Side-chain replacements in a nanobody against a Rhodopirellula ADP-ribosylglycohydrolase

Target, Rhodopirellula ADP-ribosylglycohydrolase (possibly a single domain): MPQPSPSSELPDHHCPVCGSKQRVFLRYPWYICKECLALAEDGDGRRLEFGNVSFSGGFCFGYADEPDTASRVCGSVFCLIHHRPVYVTEARFGGIVAQPLTSSHTEGMHLYDNVDLTRRTTT

Starting nanobody, numbered sequentially along the chain: QVQLQESGGGLVQAGDSLRLSCAASGRNISQYLLGWFRQAPGKEREFVAGIGRLRGLTHYADFVKGRFTISRDNVKNTVYLQMNSLKPEDTAVYYCAAADEYGSDADDPRYIYWGQGTQVTVSS

Co-folded model of the target and the binder:
Amino acid sequence: MPQPSPSSELPDHHCPVCGSKQRVFLRYPWYICKECLALAEDGDGRRLEFGNVSFSGGFCFGYADEPDTASRVCGSVFCLIHHRPVYVTEARFGGIVAQPLTSSHTEGMHLYDNVDLTRRTTT
Amino acid sequence: QVQLQESGGGLVQAGDSLRLSCAASGRNISQYLLGWFRQAPGKEREFVAGIGRLRGLTHYADFVKGRFTISRDNVKNTVYLQMNSLKPEDTAVYYCAAADEYGSDADDPRYIYWGQGTQVTVSS
């Protein structure tokens, strides 16, 4: 008779950007590791940084090359890692999570207070 | 896992200043959202001050009213709370806290690491 597997026997998870093995996180499948998230850029190649606003949560981002400029509070960001679109937001119970951008991220509450940084600035 | 140890508490008079320290070990504090909480007898633990990983942004509870300053020293792996113009109502156990925004050591991004606390007593 088949037995349900214990949670400690779940398949390994790998960062979808670098392939590094990492802990499974069932709420956020295919999450991007923090080393790869540190590579996030806007459409002009400017490096982004993300954080929570406070211990009670909230999400913000800033540009690494503007360290004196206040961070921007928002709900989520579309950005790029190795030229591929990525969705970055606050995790349900706090923290920062990133996933490859999929159609599920382009609808409903995922777009609330979203900042799309994937496009190049027009010259 | 990060371990946190507070120090610098004690008995002081109203109007005095006191500096709390929180020494971290096991992990580098540059990876964490850092803060101070306090708990007075018979009350729930309450937020005092926080310093973010991004830009070092600081946040304070309303009751602080500019009297306290949080800071960190990533080289010494230490978080500080400078408390000025202390009042008897500031009497509490003060706890250092660290949250891993990326969940790298805890599998839950909400996990908060706590120190054991240091007592601050302000007499009138």

All structures and outcomes here were computed, and none was tested by experiment.

Trial 1. p.Ala97Thr replaced a CDR3 alanine that rested against target Phe55. The variant ranked level with the starting design, which remained the reference. Threonine kept the contact, suggesting room for a slightly larger side chain but no benefit from it.

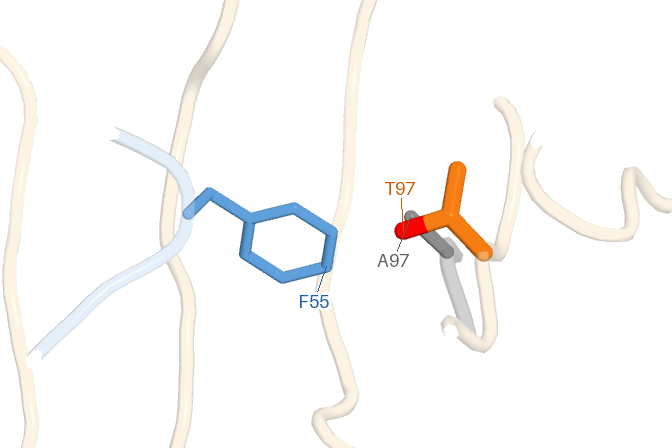
p.Ala97Thr beside target Phe55, with the old side chain gray, the new one orange and target residues blue. The close-ups each come from a single predicted structure, whose polar contacts are dashed; some don't hold up in repeat predictions, and the text doesn't count them.

Trial 2. p.Glu101Asn changed a CDR3 glutamate that lay against target Gly51 and Asn52 and hydrogen-bonded to the backbones of target Asn52 and Ile96. It ranked worse. No reliable pose emerged, so any role for the lost charge or reach remained conjecture.

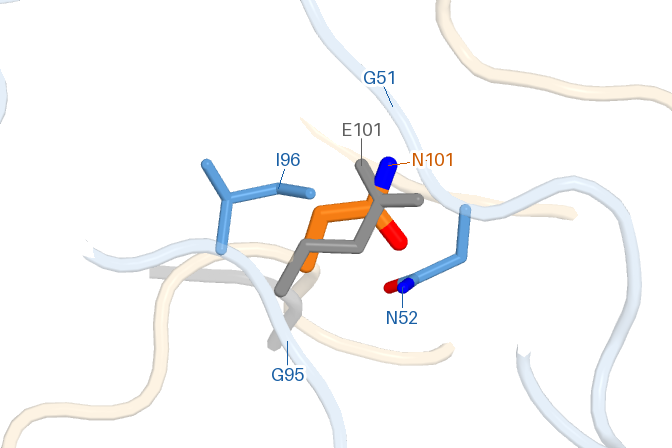
p.Glu101Asn with target Gly51, Asn52, Gly95 and Ile96.

Trial 3. p.Glu101Asp + p.Asp105Gly shortened the same glutamate and removed a CDR3 aspartate that had no steady target contact. The pair ranked better and became the reference. Asp101 kept both hydrogen bonds, Gly105 bonded backbone to backbone with target Phe93 and Gly94, and binder Tyr102 reached target Ile32 and Cys33. Glycine may have let the loop settle closer, though neither replacement was tried alone.

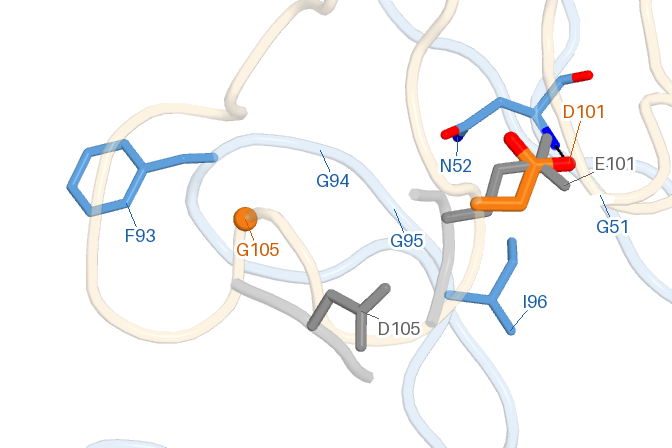
p.Glu101Asp + p.Asp105Gly with target Gly51, Asn52 and Phe93 through Ile96.

Trial 4. p.Asp107Glu + p.Arg110Tyr altered two CDR3 residues. Asp107 touched target Phe25 and Leu26 and bonded to the backbones of Leu26 and Arg27; Arg110 bonded to target Asn52 and met Gly94. The modelled interaction got weaker. Glu107 preserved its contacts, while Tyr110 lay against target Phe93 and Gly94 without the Asn52 bond. Binder Gly105 also lost its bond to target Gly94, so the new aromatic packing perhaps did not repay the missing hydrogen bonds.

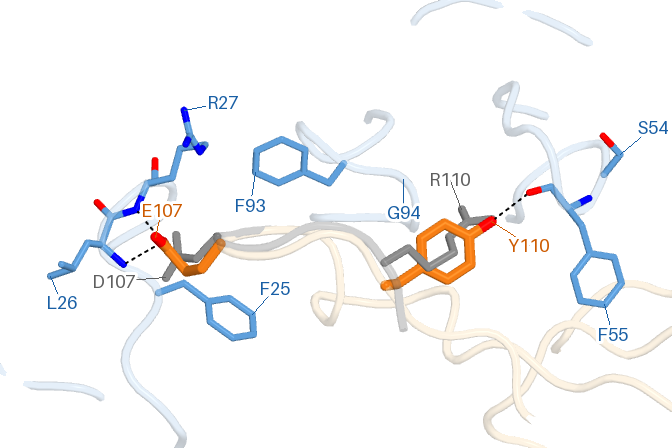
p.Asp107Glu + p.Arg110Tyr with target Phe25, Leu26, Arg27, Phe93 and Gly94.

Trial 5. p.Ala106Pro + p.Asp107Glu again lengthened Asp107, this time also replacing the alanine that sat against target Phe25 and Tyr28. The change was predicted to destabilize the complex. Pro106 retained both aromatic contacts, but Glu107 kept only Phe25, and binder Tyr102 lost several partners. Since Glu107 had held its hydrogen bonds in trial 4, proline's rigid backbone may have displaced the loop.

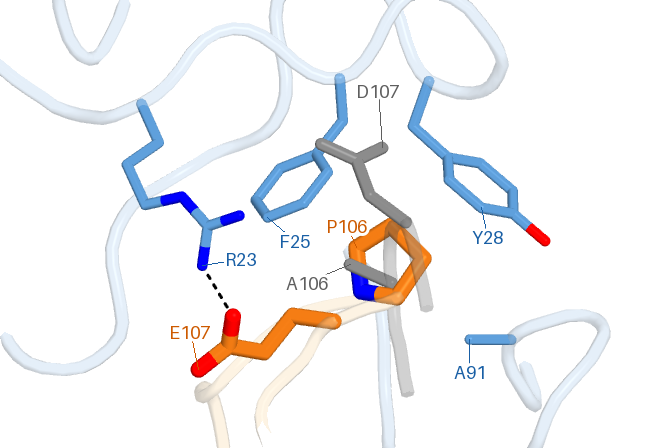
p.Ala106Pro + p.Asp107Glu near target Phe25 and Tyr28, with the old binder laid onto the new pose.

Trial 6. p.Gly52Ala added a methyl group in CDR2, where glycine had only grazed target Asn52. It ranked far better and was carried forward. Ala52 itself merely brushed target Asn52 and Val53, but binder Arg55 gained a salt bridge to target Glu49 and contact with Ser71. The effect was probably indirect, with alanine restricting the loop to a favorable shape.

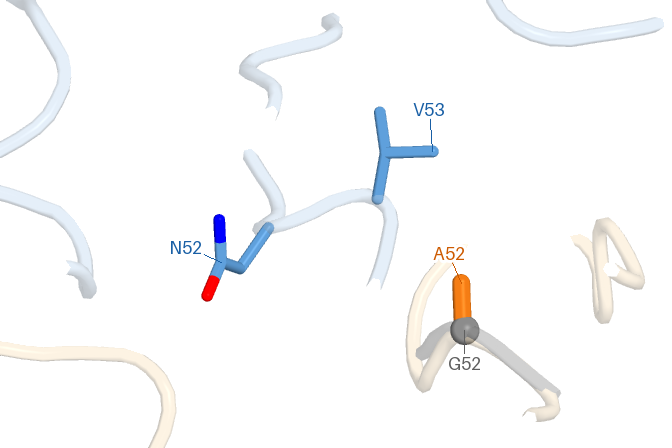
p.Gly52Ala beside target Asn52 and Val53.

Trial 7. p.Leu34Val shortened a CDR1 residue in marginal contact with target Phe55. The ranking was essentially unchanged, and the reference stood. Valine was just as peripheral, so this position seemed to contribute little directly.

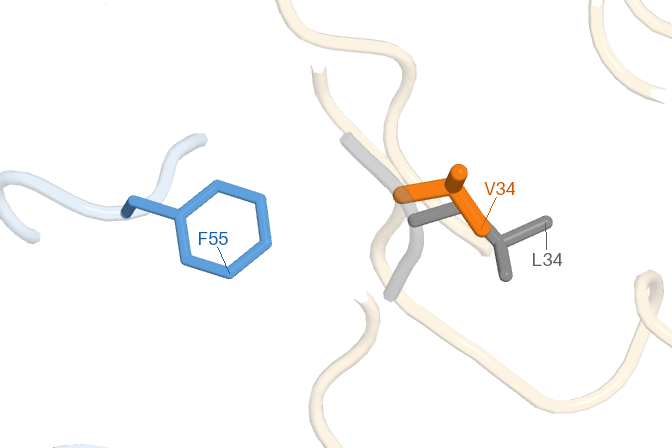
p.Leu34Val near target Phe55.

Trial 8. p.Gly105Asn put a side chain on the glycine whose backbone bonded to target Phe93 and Gly94. The modelled interaction weakened. Asn105 lost both bonds and only skimmed target Phe25, while binder Tyr102 and Asp107 each lost a contact. The original aspartate had also lacked these bonds, suggesting that this loop conformation needed glycine.

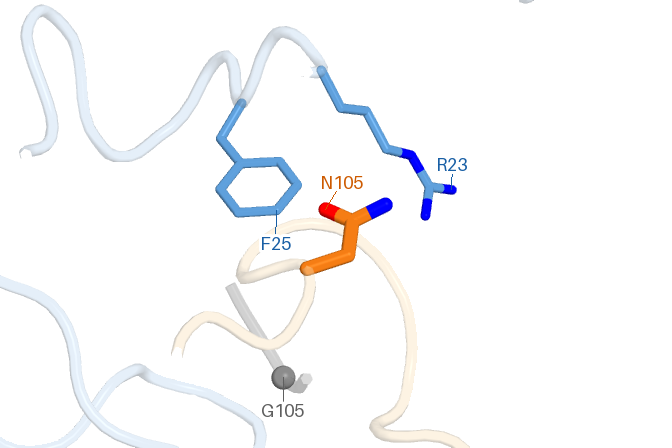
p.Gly105Asn near target Arg23 and Phe25, with the old binder laid onto the new pose.

Trial 9. p.Arg55Ser + p.Ala99Gly trimmed two side chains. CDR2 Arg55 paired with target Glu49, bonded to the backbones of Tyr63, Pro67 and Thr69, and lay against Pro67 and Ser71; CDR3 Ala99 touched target Phe55. The variant ranked far worse. Ser55 and Gly99 kept only faint contacts with target Ser71 and Phe55, respectively. Serine lacks the reach and charge for arginine's network, a plausible cause, although the lost alanine methyl may have contributed.

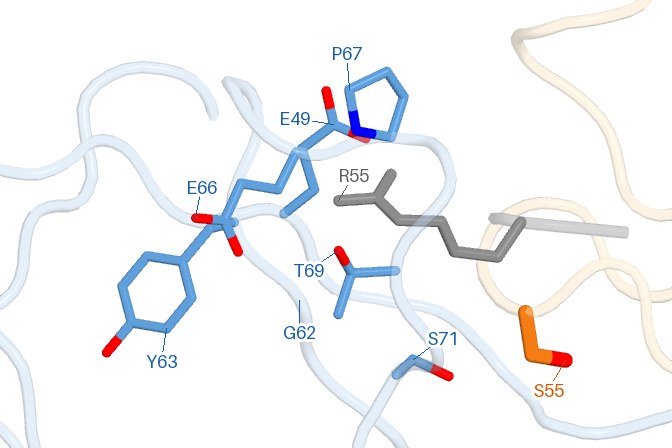
p.Arg55Ser with target Glu49, Tyr63, Pro67, Thr69 and Ser71.

Trial 10. p.Asp101Asn + p.Gly105Met neutralized the aspartate that bonded to the backbones of target Asn52 and Ile96, and enlarged the glycine bonded to target Phe93 and Gly94. The pair was predicted to destabilize the complex greatly. Asn101 still bonded to both partners. Met105 exchanged its backbone bonds for packing against target Phe25, Tyr28, Tyr31 and Val97, while binder Ala106 lost its aromatic contacts. Methionine may have crowded out its neighbor, but asparagine at 101 had also ranked worse alone, so either replacement could have been costly.

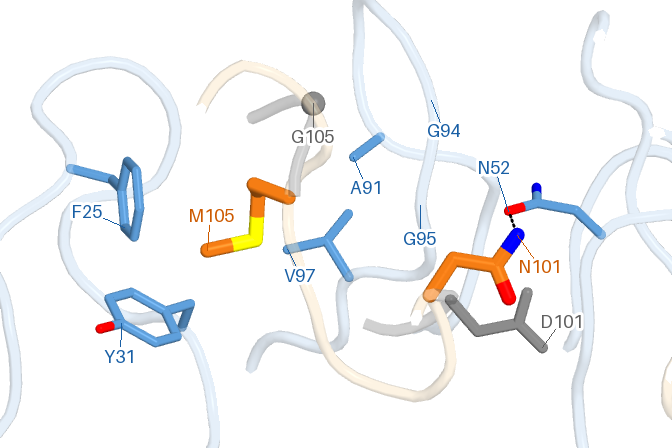
p.Asp101Asn + p.Gly105Met with target Phe25, Tyr31, Asn52, Gly94 and Val97.

Trial 11. p.Leu54Thr + p.Ala106Arg replaced the CDR2 leucine nestled among target Glu49, Phe50, Cys60, Phe61 and Ser71, and the alanine against target Phe25 and Tyr28. The design ranked far worse, and its pose could not be modelled with confidence. Threonine might have underfilled the leucine's largely hydrophobic site, or arginine might have been too bulky for the alanine's place.

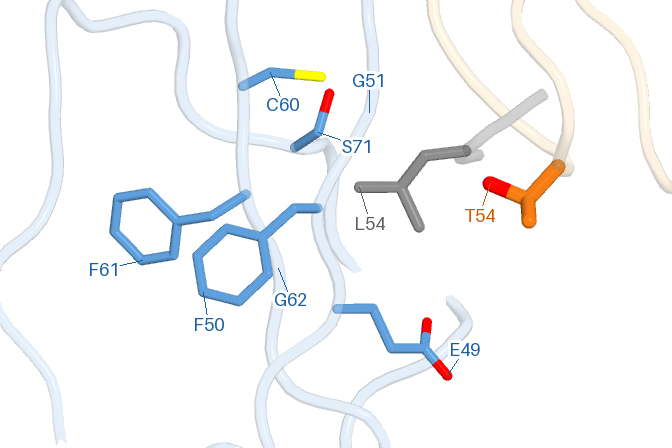
p.Leu54Thr with target Glu49, Phe50, Cys60, Phe61 and Ser71, the variant laid onto the earlier design's pose.

Trial 12. p.Ser104Ile + p.Ala106Met enlarged a CDR3 serine that lightly touched target Gly94 and Gly95, along with the alanine beside target Phe25 and Tyr28. A weaker interaction was predicted. Both new side chains made only glancing contacts, and binder Tyr102 lost target Leu37 and Ile96, while binder Asp107 lost target Leu26. The added hydrophobic bulk apparently disturbed the loop's fit.

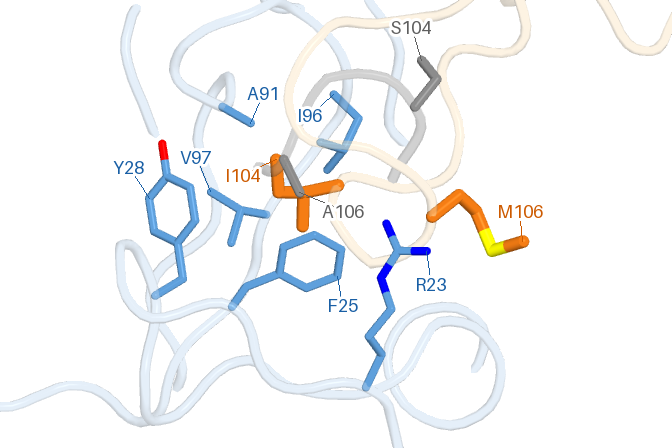
p.Ser104Ile + p.Ala106Met near target Phe25, Tyr28, Ile96 and Val97, with the old binder laid onto the new pose.

Trial 13. p.His59Asn + p.Tyr102Arg replaced a CDR2 histidine lying against target Ser54 and a CDR3 tyrosine touching target Lys34, Leu37 and Ile96. The modelled interaction got stronger, and this became the reference. Asn59 added a bond to the backbone of target Val53, and binder Tyr111 gained packing on target Gly94 and Gly95 and a bond to the latter's backbone. However, binder residues 105 to 107 each lost a contact, and Arg102 sat near the like charge of target Lys34. The new bonds may have outweighed these costs, but the contacts did not explain any benefit from arginine itself.

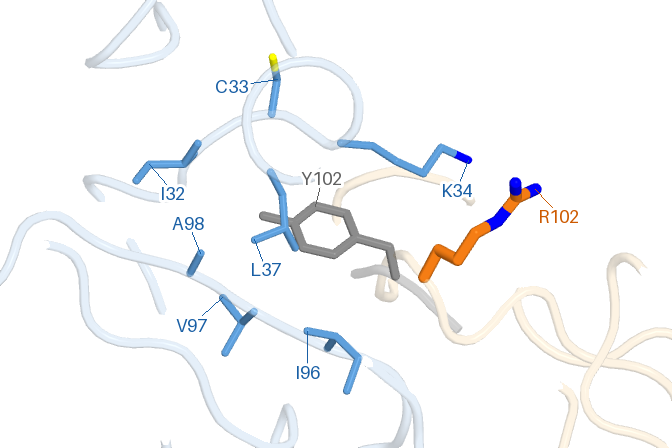
p.Tyr102Arg with target Lys34, Leu37 and Ile96.

Trial 14. p.Ala52Met lengthened the alanine that brushed target Asn52 and Val53. It ranked far worse. Met52 pressed against target Val53, but binder Phe47 lost target Phe55, and binder Asp101 and Tyr111 lost their bonds to target Ile96 and Gly95. The position seemed to accommodate a methyl group, whereas a long side chain shifted the wider interface.

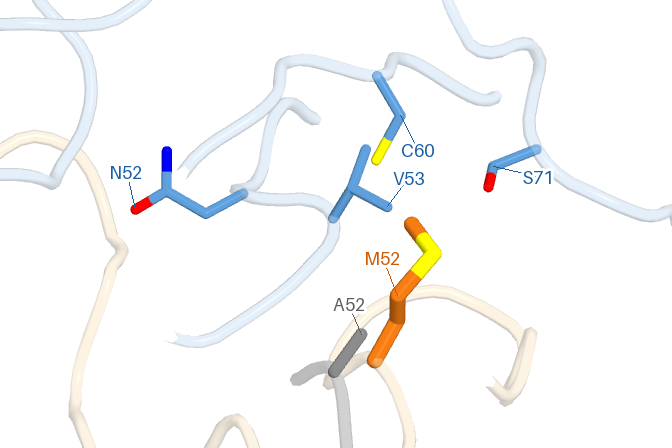
p.Ala52Met with target Asn52, Val53, Cys60 and Ser71.

Trial 15. p.Asn59Thr changed the asparagine that touched target Ser54 and bonded to the backbone of Val53. The variant ranked about equal, leaving the reference in place. Threonine kept the Ser54 contact without the hydrogen bond, which suggested that this bond counted for little in trial 13.

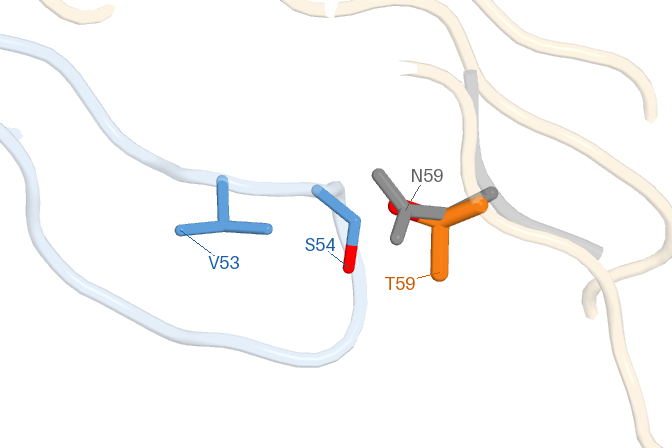
p.Asn59Thr beside target Val53 and Ser54.

Trial 16. p.Gly35Pro + p.Tyr111Ile replaced a CDR1 glycine at the edge of target Phe55 and the CDR3 tyrosine that covered target Gly94 and Gly95 and bonded to Asn52 and Gly95. The pair was predicted to destabilize the complex. Pro35 packed against target Phe55, though binder Phe47 no longer did, and Ile111 made no lasting target contact. Losing tyrosine's flat ring and hydroxyl was a likely cause, but proline could also have distorted the nanobody's strand.

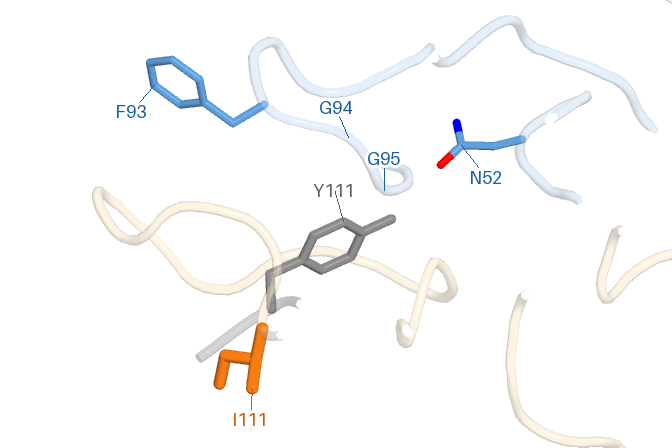
p.Tyr111Ile with target Asn52, Phe93, Gly94 and Gly95.

The best design overall came from trial 13 and carried p.Gly52Ala + p.His59Asn + p.Glu101Asp + p.Tyr102Arg + p.Asp105Gly. It ranked far better than the start, with a confidently predicted interface.

Final sequence: QVQLQESGGGLVQAGDSLRLSCAASGRNISQYLLGWFRQAPGKEREFVAGIARLRGLTNYADFVKGRFTISRDNVKNTVYLQMNSLKPEDTAVYYCAAADDRGSGADDPRYIYWGQGTQVTVSS

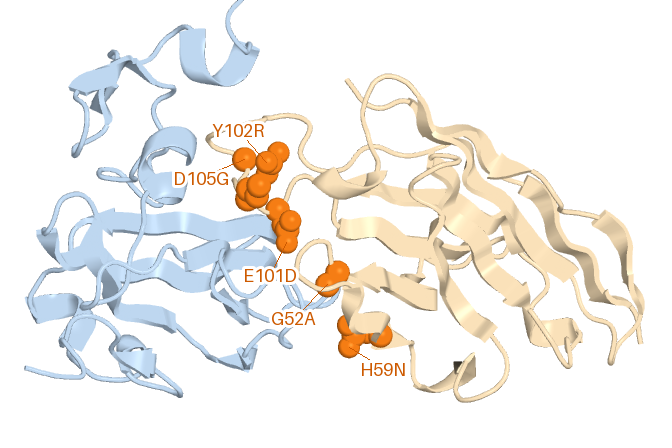
The final complex, with the target pale blue, the binder pale orange and side chains that differ from the start as orange spheres.

For this target, the predictions favored a hydrophobic cradle around its Phe55, formed by binder Leu33, Phe37, Phe47, Ala97, Ala99 and Ile112. In CDR2, they favored alanine at 52, leucine at 54 against target Phe50, Cys60 and Phe61, and arginine at 55 to reach the backbone of the target's Tyr63 to Thr69 stretch. Binder position 59 accepted either asparagine or threonine.

In CDR3, the preferred arrangement had an acid at 101 bonding to target Asn52 and Ile96, glycine at 105, alanine at 106 against target Phe25, and tyrosine at 111 over target Gly94 and Gly95. Binder Asp100 paired with target Lys34 in the final model, possibly offsetting Arg102. The predictions argued against a long side chain at binder position 52, added bulk at 104 to 106, and removal of the large side chains at 54, 55 and 111, although much of that evidence came from paired replacements.